How does a binder grip a surface where charged and oily side chains lie side by side? This site on a PIN domain-containing protein mixes helices rich in aspartate with exposed hydrophobic residues and a short strand. Covering nonpolar surface is generally favorable, but any polar group stripped of water along the way needs a new partner.

Target sequence: MSSNFTVIYDACVLYPAPLRDLLMRLALTDLYRARWTDMIHDEWMRNVLKQRPDLQAEDLERTRSLMNAHVRDSLVTGFEHLIPSVELPDTDDRHVVAAAIHGGASLIVTFNLKDFPPDQLKRYNLAAQHPDDFIFDLLDLHAARVCEAAANHRRSLKNPPKTVDEYLDTLLKQGLTQTVGQLREWKVAI

Starting nanobody sequence: EVQLLESGGGLVQPGGSLRLSCAASGFIFIMNAMSWVRQAPGKGPEWVSGIRGSNGRTYYADSVQGRFTISRDNSKNTLYLQMNSLRAEDTAVYYCARSVVTRDSSGRRYFYVWSRGQGTLVTVSS

Predicted complex (target, then binder):
């Protein structure tokens, strides 16, 4: 039986391709349920195209469709009516909290912790967590499954292929300092 | 509904020991960090100790480091605090707390207490 622990991925953790791919593979471990929305997809895709205008929008749309298809029950819909009732410092982030409420999430995974103050989230029975802290907790829970996800991620990188150390450096550049520190103790499994 | 039920408090002499327990329900225990928070008479709450996920990395306030040991039994949904070498200054109501490891504005990690129980009184007195 898979876990009922449910998290929302904020757009900022889906924007960088290395972190996005790792988080998708982690969602397939069944240690938790990952959820997101069309508004979250629109946001990370828009930001990717701004940074990389050479990329084709249709390739990002294909990625979005694969994310929705592969992560079971991931797409939250019908939450928009909740947005006006959410109180946050930045009104542009209220949709994430509304989706978390509607989708039954307990946690928002985000780099932007200042936009999700703990005292405001507490009203909605929510918390927010930095992706490094989130993945590090998953390693404590099931090191073998997290290492398998990381190994599959590394082996999928072919242009160019990455050694374990090069792969871990890529993750370190994503701000995953605790996670990389712990994964180095498991290098043979990656 | 989250429930956190502390026990094990009581009167103890300086230098003595107590072990606090906390029974947790209403959330997925192994997926959450846990903390002990204490509140001495007339003082504000003080974070005492925290423990992460299933394999239990532990953290302590300077005031208790080396004397207190936090632990968890995830099969029983139970949090513990072993308190040794107790001092009068440790007199407080001790609260079990569901927590999340988050970061302050400078990026430093801390245990945010998101809910706590009713507490158990520890009195250290001769």

All structures and binding outcomes here are computed predictions, and none comes from an experiment. Residues are numbered sequentially along each chain, without an antibody numbering scheme. Every replacement is in the binder, whose binding loops are CDR1, CDR2 and CDR3. Each variant is made from, and ranked against, the best design so far, called the baseline.

Q: Compared with the starting baseline, does R57S/R109W improve predicted binding?

A: No, predicted binding declines sharply. In the baseline, R57 in CDR2 rests on target F136 and hydrogen-bonds to target Q182, while R109 in CDR3 lies against target D133 and hydrogen-bonds to target Q178. The variant has no reliable pose. Removing two positive charges near an acidic surface may be costly, but neither replacement can be blamed alone.

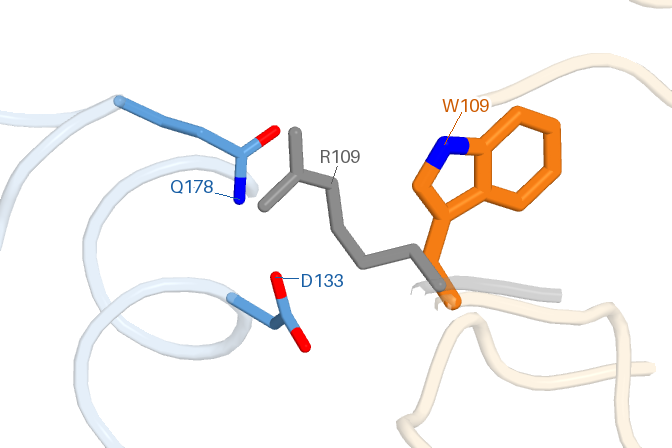
R109W is shown beside target D133 and Q178, with the old side chain gray, the new one orange and target residues blue. These views use one predicted model apiece and draw its polar contacts as dashes; the text follows the consensus of the predictions, so the two can differ.

Q: Does I28L disrupt the binder's modelled association with the target?

A: No, modelled association is essentially unaffected. Both side chains at this CDR1 position lean on target F5, suggesting that the ring accepts either shape of hydrocarbon. The baseline keeps I28.

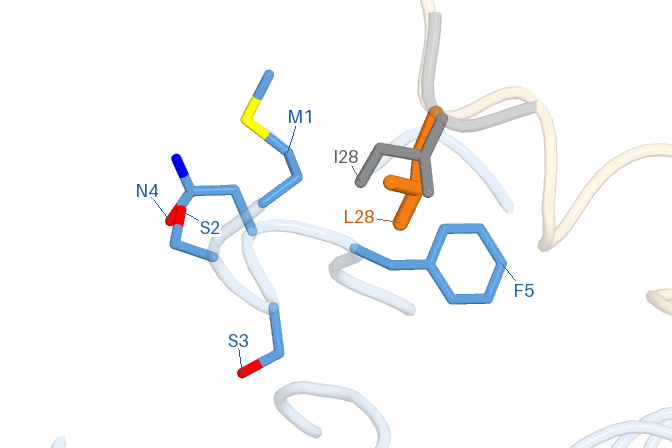
I28L is shown with target residues M1 through F5.

Q: Judge the R52H variant: does predicted binding drop?

A: Yes, it is predicted to drop. R52 in CDR2 forms a salt bridge with target D137, lies against target F136, and hydrogen-bonds to the target's Q178 and D133 backbone. Histidine retains only the F136 contact and a hydrogen bond to D137. Shorter and mostly neutral, it probably cannot span the same network.

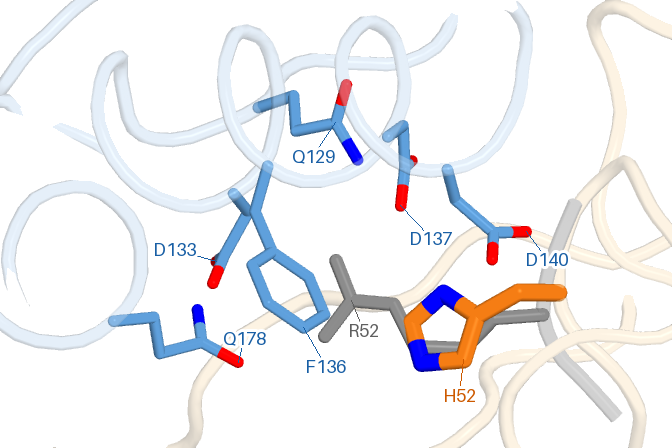
R52H is shown among target D133, F136, D137 and Q178.

Q: Does the R52D/S105G variant lose predicted affinity?

A: Yes, much of the predicted affinity is lost, and no dependable pose emerges. Aspartate would put a negative charge where binder R52 pairs with target D137, so repulsion is plausible. S105 in CDR3 only grazes target K114, but glycine could loosen that loop, and the two effects cannot be separated.

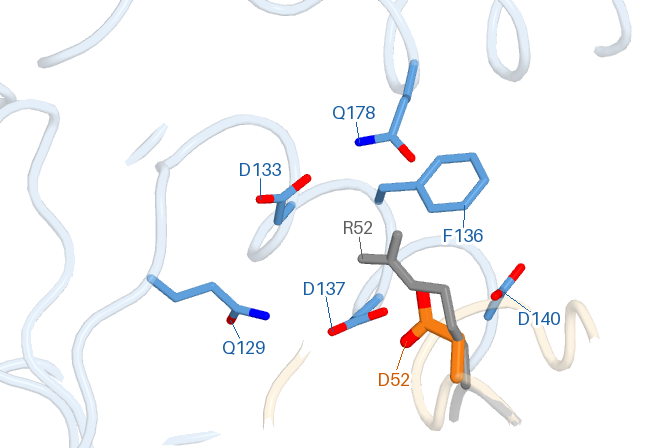
R52D is laid onto the baseline pose near target D133, F136 and D137.

Q: Is R57L/R109H predicted to be better, worse or a tie?

A: A predicted tie, so the baseline stays. Binder L57 gives up target F136 and Q182 and merely brushes D140, while binder H109 hydrogen-bonds to target D133 and Q178. Elsewhere, binder Y112 loses its hydrogen bond to target D119 and gains contact with target A127. Neither arginine appears indispensable, at least when position 109 can still make polar contacts.

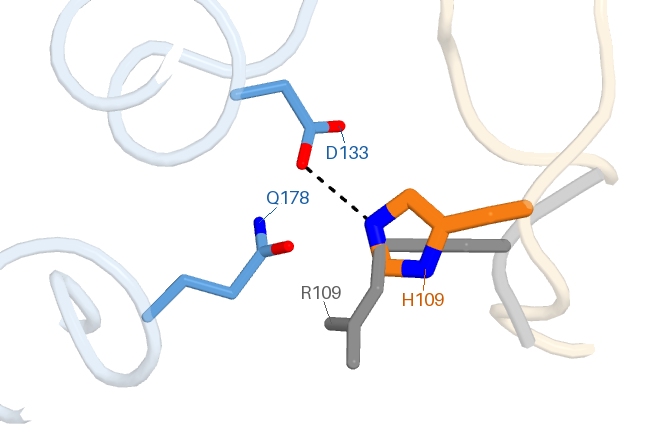
R109H is shown with target D133 and Q178.

Q: Does V101N improve on the baseline's computed binding?

A: No, computed binding falls steeply. V101 in CDR3 uses its backbone to hydrogen-bond to Q129 in the target's strand. Asparagine has the same backbone atoms, yet the variant cannot be placed reliably, so that contact alone does not explain the result. Valine favors extended conformations and may hold the loop in a suitable shape.

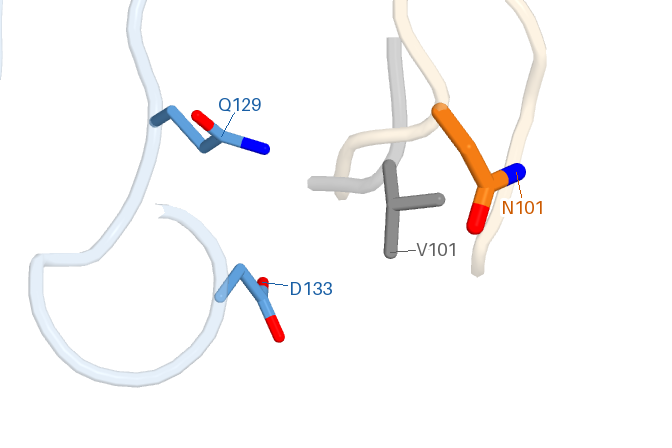
V101N is shown with target Q129 and D133.

Q: Is W114L expected to disrupt association?

A: No, it is expected to promote association, and W114L enters the baseline. At the end of CDR3, W114 lies against target L126 and A127, whereas leucine keeps only the A127 contact. The contacts do not explain the gain, though a smaller hydrophobic side chain may fit more comfortably beside the strand.

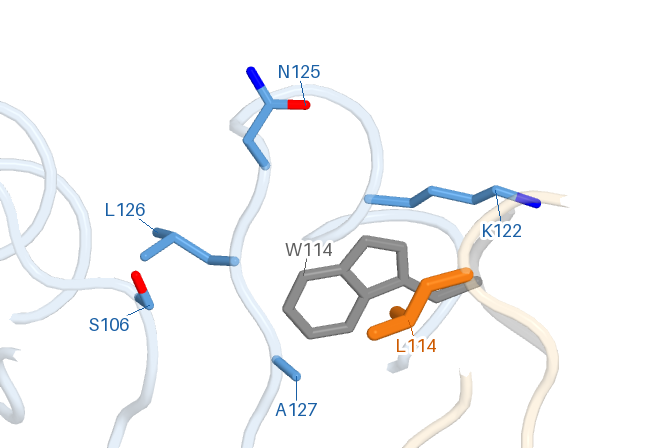
W114L is shown near target K122, L126 and A127.

Q: Judge S54I: does modelled binding drop?

A: Yes, modelled binding drops a long way. S54 in CDR2 touches target L141 and hydrogen-bonds to the backbone of target D140. Isoleucine still touches L141 but loses the bond, and neighboring binder N55 loses its own bond to that backbone. A small hydroxyl-bearing residue seems to suit this spot better than a bulky hydrocarbon.

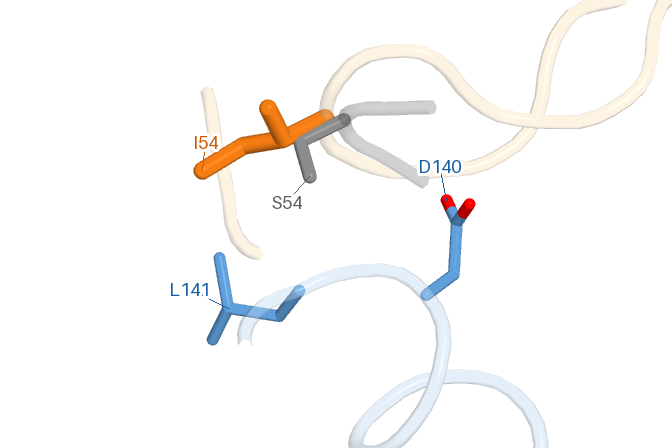
S54I is shown beside target D140 and L141.

Q: Does I28V/R52S lose computed affinity?

A: Yes, the computed loss is large, with no trustworthy pose. Valine shortens binder I28, which rests on target N4 and F5. Serine lacks the charge and reach with which binder R52 engages target D133, F136 and D137. The R52H result makes position 52 a reasonable suspect, although I28V may contribute.

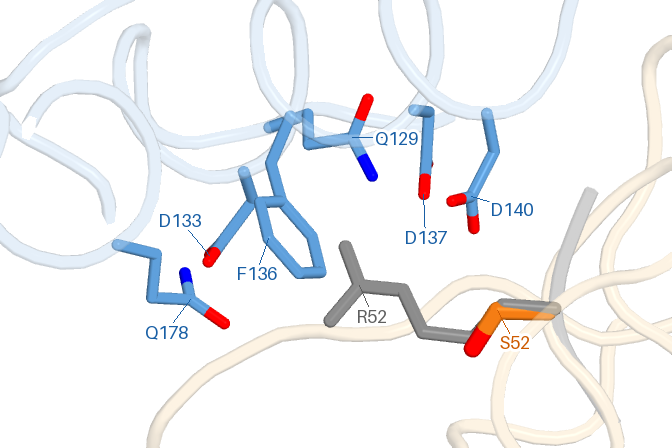
R52S is laid onto the baseline pose near target D133, F136 and D137.

Q: Which tag fits the prediction for I30G: better, worse or tie?

A: Worse, by a wide predicted margin. I30 in CDR1 nestles against target L141, which glycine hardly reaches. Other contacts shift too: binder V100 meets target Q129, binder T102 hydrogen-bonds to the target's A128 backbone, and binder R109 forms a salt bridge with target D132. Meanwhile, binder N55 loses its bond to target D140, and binder L114 slips off target A127. The new contacts apparently cannot offset lost hydrophobic contact and perhaps a floppier loop.

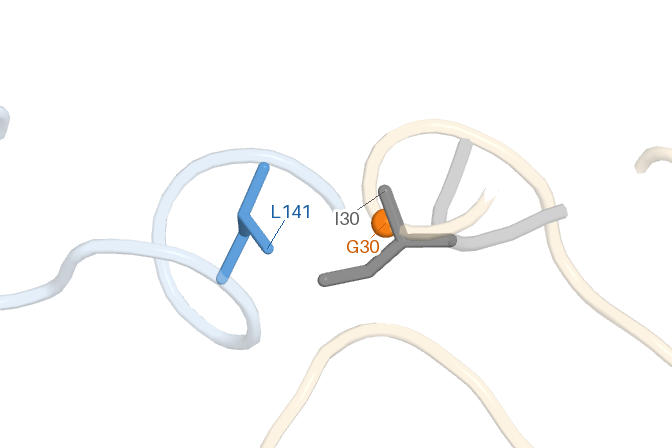
I30G is shown beside target L141.

Q: Against the baseline, does G53V/R57S improve predicted binding?

A: Yes, predicted binding improves, and both CDR2 replacements are carried forward. Binder G53 only skims target D140, whereas valine settles against target D137. Binder S57 just brushes D140, surrendering arginine's salt bridge there and its contacts with target F136 and Q182. Binder N55 also lets go of D140, and binder L114 eases off target A127. Valine may fill a gap against the helix well enough to outweigh these losses, but its effect is not isolated. Tolerance of R57S here also casts suspicion on R109W in the first variant, though the backgrounds differ.

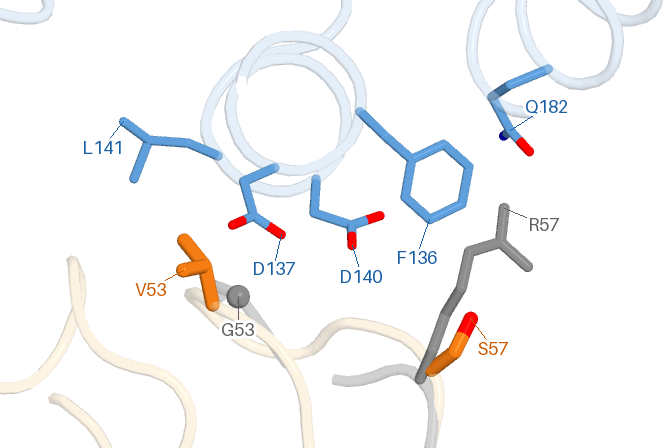
G53V and R57S are shown with target F136, D137, D140, L141 and Q182.

Q: Does I30F/R52I disrupt modelled association?

A: Yes, modelled association is severely disrupted, leaving no credible pose. Isoleucine cannot reproduce binder R52's salt bridge to target D137 or its hydrogen bonds to target D133 and Q178. Phenylalanine at binder position 30 might also crowd target L141. Either or both could be responsible.

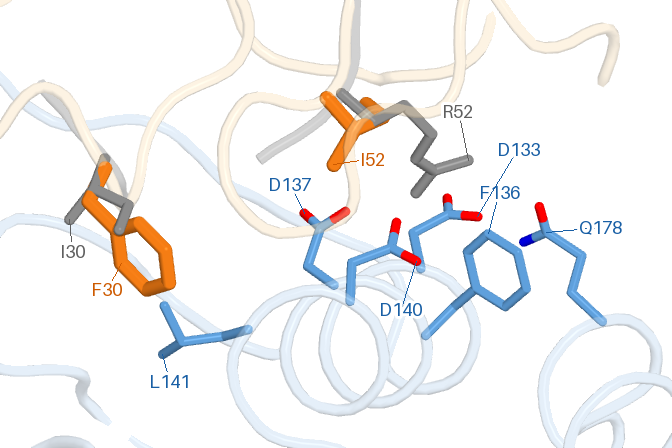
I30F and R52I are laid onto the baseline pose near target D133, F136, D137 and L141.

Q: Judge I28T/Y112D: does computed binding drop?

A: Yes, computed binding plunges, and the binder's placement becomes uncertain. Threonine makes the binder's contact with target F5 smaller and more polar. Y112 in CDR3 rests on target P118 and hydrogen-bonds to target D119, a dual role that aspartate seems ill suited to fill. This pair alone cannot show which change matters more.

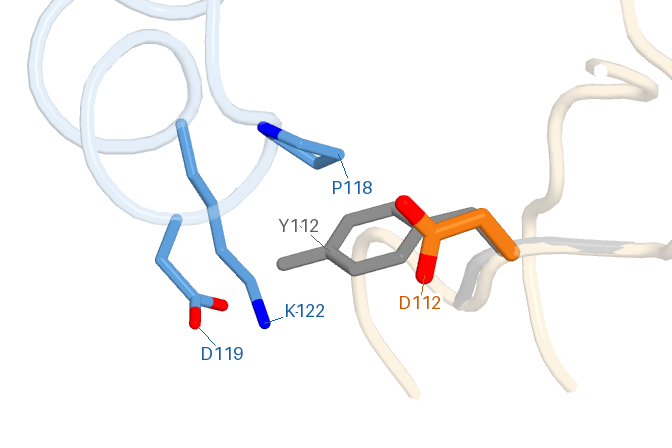
Y112D from the paired variant is laid onto the baseline pose near target P118, D119 and K122.

Q: Does Y112D alone lose predicted affinity?

A: Yes, predicted affinity falls heavily, again without a reliable pose. This replacement is therefore sufficient for a large loss. The likely reason is that it removes the ring covering target P118 while bringing a negative charge close to target D119.

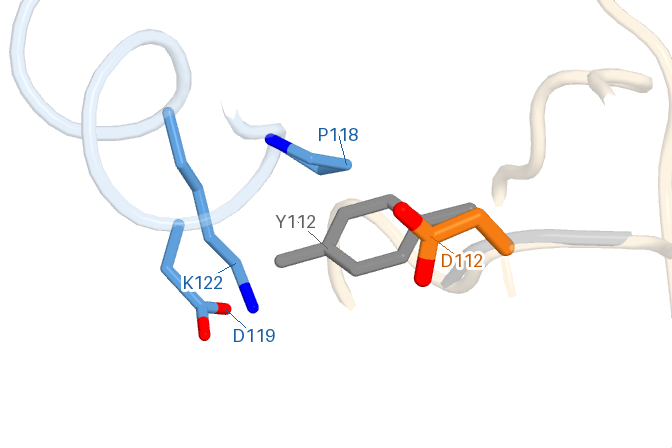
Y112D alone is laid onto the baseline pose near target P118, D119 and K122.

Q: Is I28N modelled as better, worse or a tie?

A: Far worse in the model, with no settled pose. Binder I28 sits against target F5. Since leucine serves about equally well and similarly sized asparagine does not, hydrophobic character probably matters more here than exact shape.

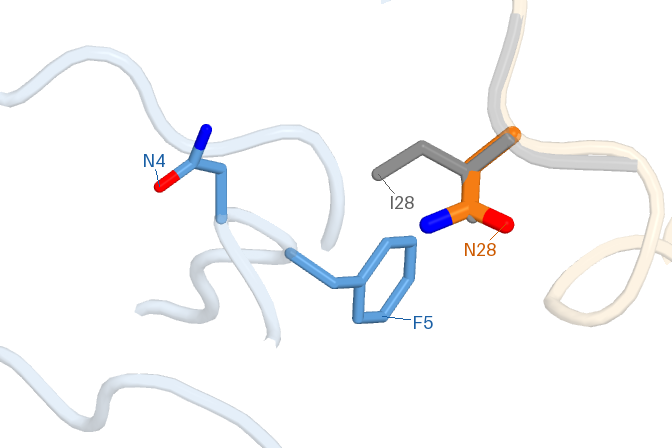
I28N is laid onto the baseline pose beside target N4 and F5.

Q: Does L114Q improve expected binding over the baseline?

A: No, expected binding declines greatly, and no convincing pose is found. Binder L114 makes only glancing contact with target K122, L126 and A127 in this baseline, so direct contacts hardly account for so large an effect. Leucine may provide a nonpolar surface that supports the base of CDR3, which polar glutamine would not.

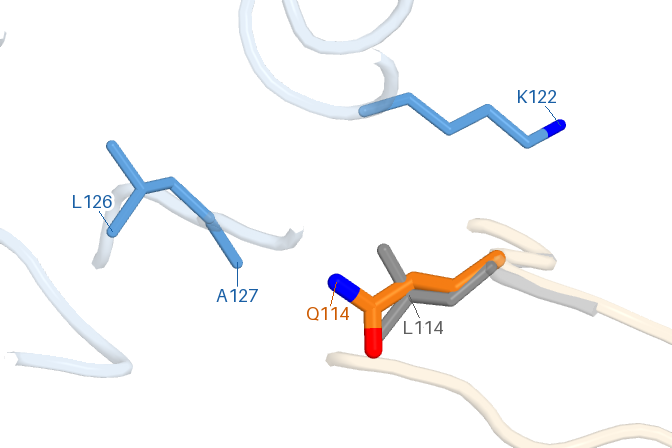
L114Q is laid onto the baseline pose near target K122, L126 and A127.

Q: Does S105D disrupt predicted association?

A: No, predicted association is promoted, and S105D joins the baseline. Serine at this CDR3 position has no consistent target contact, whereas aspartate lies against target K114. The binder's own L114 also regains contact with target A127. Attraction between aspartate and lysine plausibly helps, although no salt bridge is modelled.

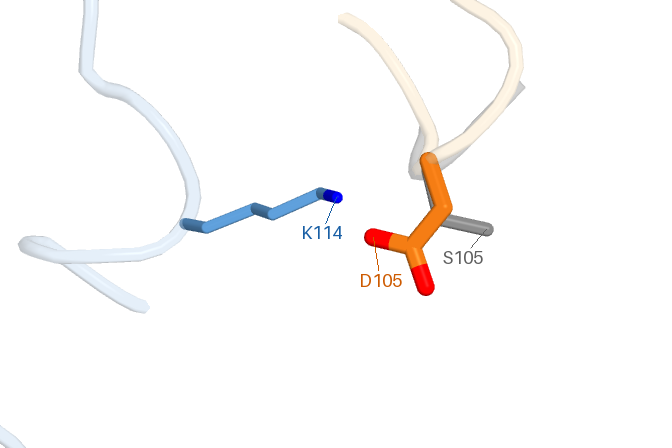
S105D is shown beside target K114.

Q: Judge R103N/L114D: does modelled binding drop?

A: Yes, modelled binding drops drastically, and the pose is unresolved. R103 in CDR3 forms salt bridges with target D132 and D133 and lies along target L113 and H130. Asparagine lacks both its charge and its length. Aspartate at binder position 114 replaces a nonpolar contact with target A127, at a position where glutamine already fares badly. Both changes are plausible causes.

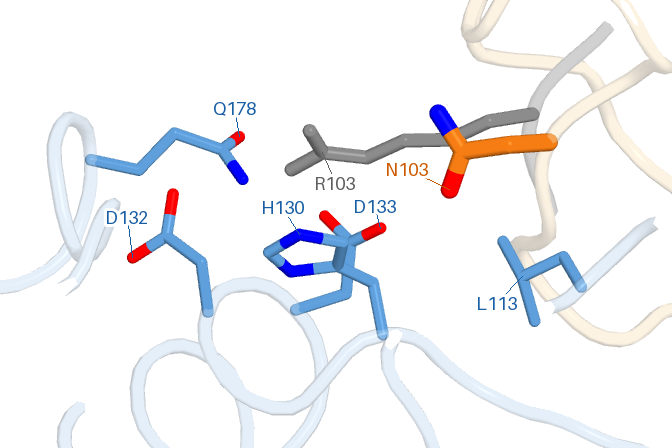
R103N is shown among target L113, H130, D132 and D133.

The best design of the series is G53V/R57S/S105D/W114L. It is predicted to bind far better than the starting nanobody, and its interface is modelled with confidence.

Final sequence: EVQLLESGGGLVQPGGSLRLSCAASGFIFIMNAMSWVRQAPGKGPEWVSGIRVSNGSTYYADSVQGRFTISRDNSKNTLYLQMNSLRAEDTAVYYCARSVVTRDDSGRRYFYVLSRGQGTLVTVSS

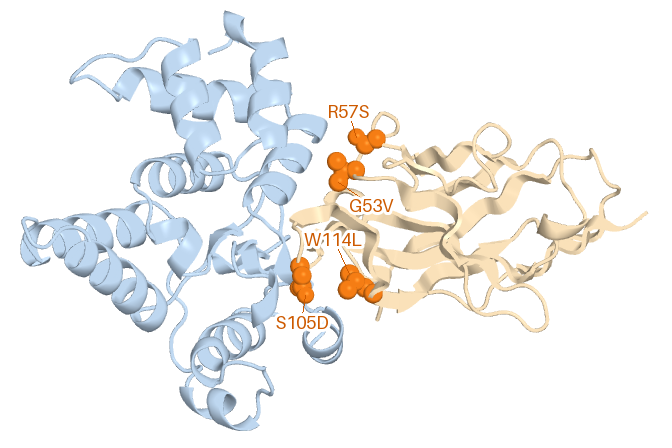
The whole final complex shows the target in pale blue and the binder in pale orange, with side chains that differ from the start as orange spheres.

The predictions favor a binder that meets this target's acidic center with long, positive side chains: R52 for target D133 and D137, and R103 for target D132 and D133. Every variant lacking R52 ranks lower, while the case for R103 rests on its contacts and a paired replacement. Positive charge appears optional at binder positions 57 and 109, and a negative charge is favored at 105, opposite target K114.

Around that center, the predictions favor aliphatic residues at binder positions 28 and 30, facing target F5 and L141, and tyrosine at 112, facing target P118 and D119. Beside the target's strand they prefer valine at binder position 101 and leucine at 114. In CDR2 they favor V53 together with S57, and a small hydrogen-bonding residue at 54 for target D140. The changes to avoid in the binder are shortening or reversing the charge of R52, putting polar amides at 28, 101 or 114, trimming 30 to glycine, adding hydrophobic bulk at 54, and placing an acid at 112.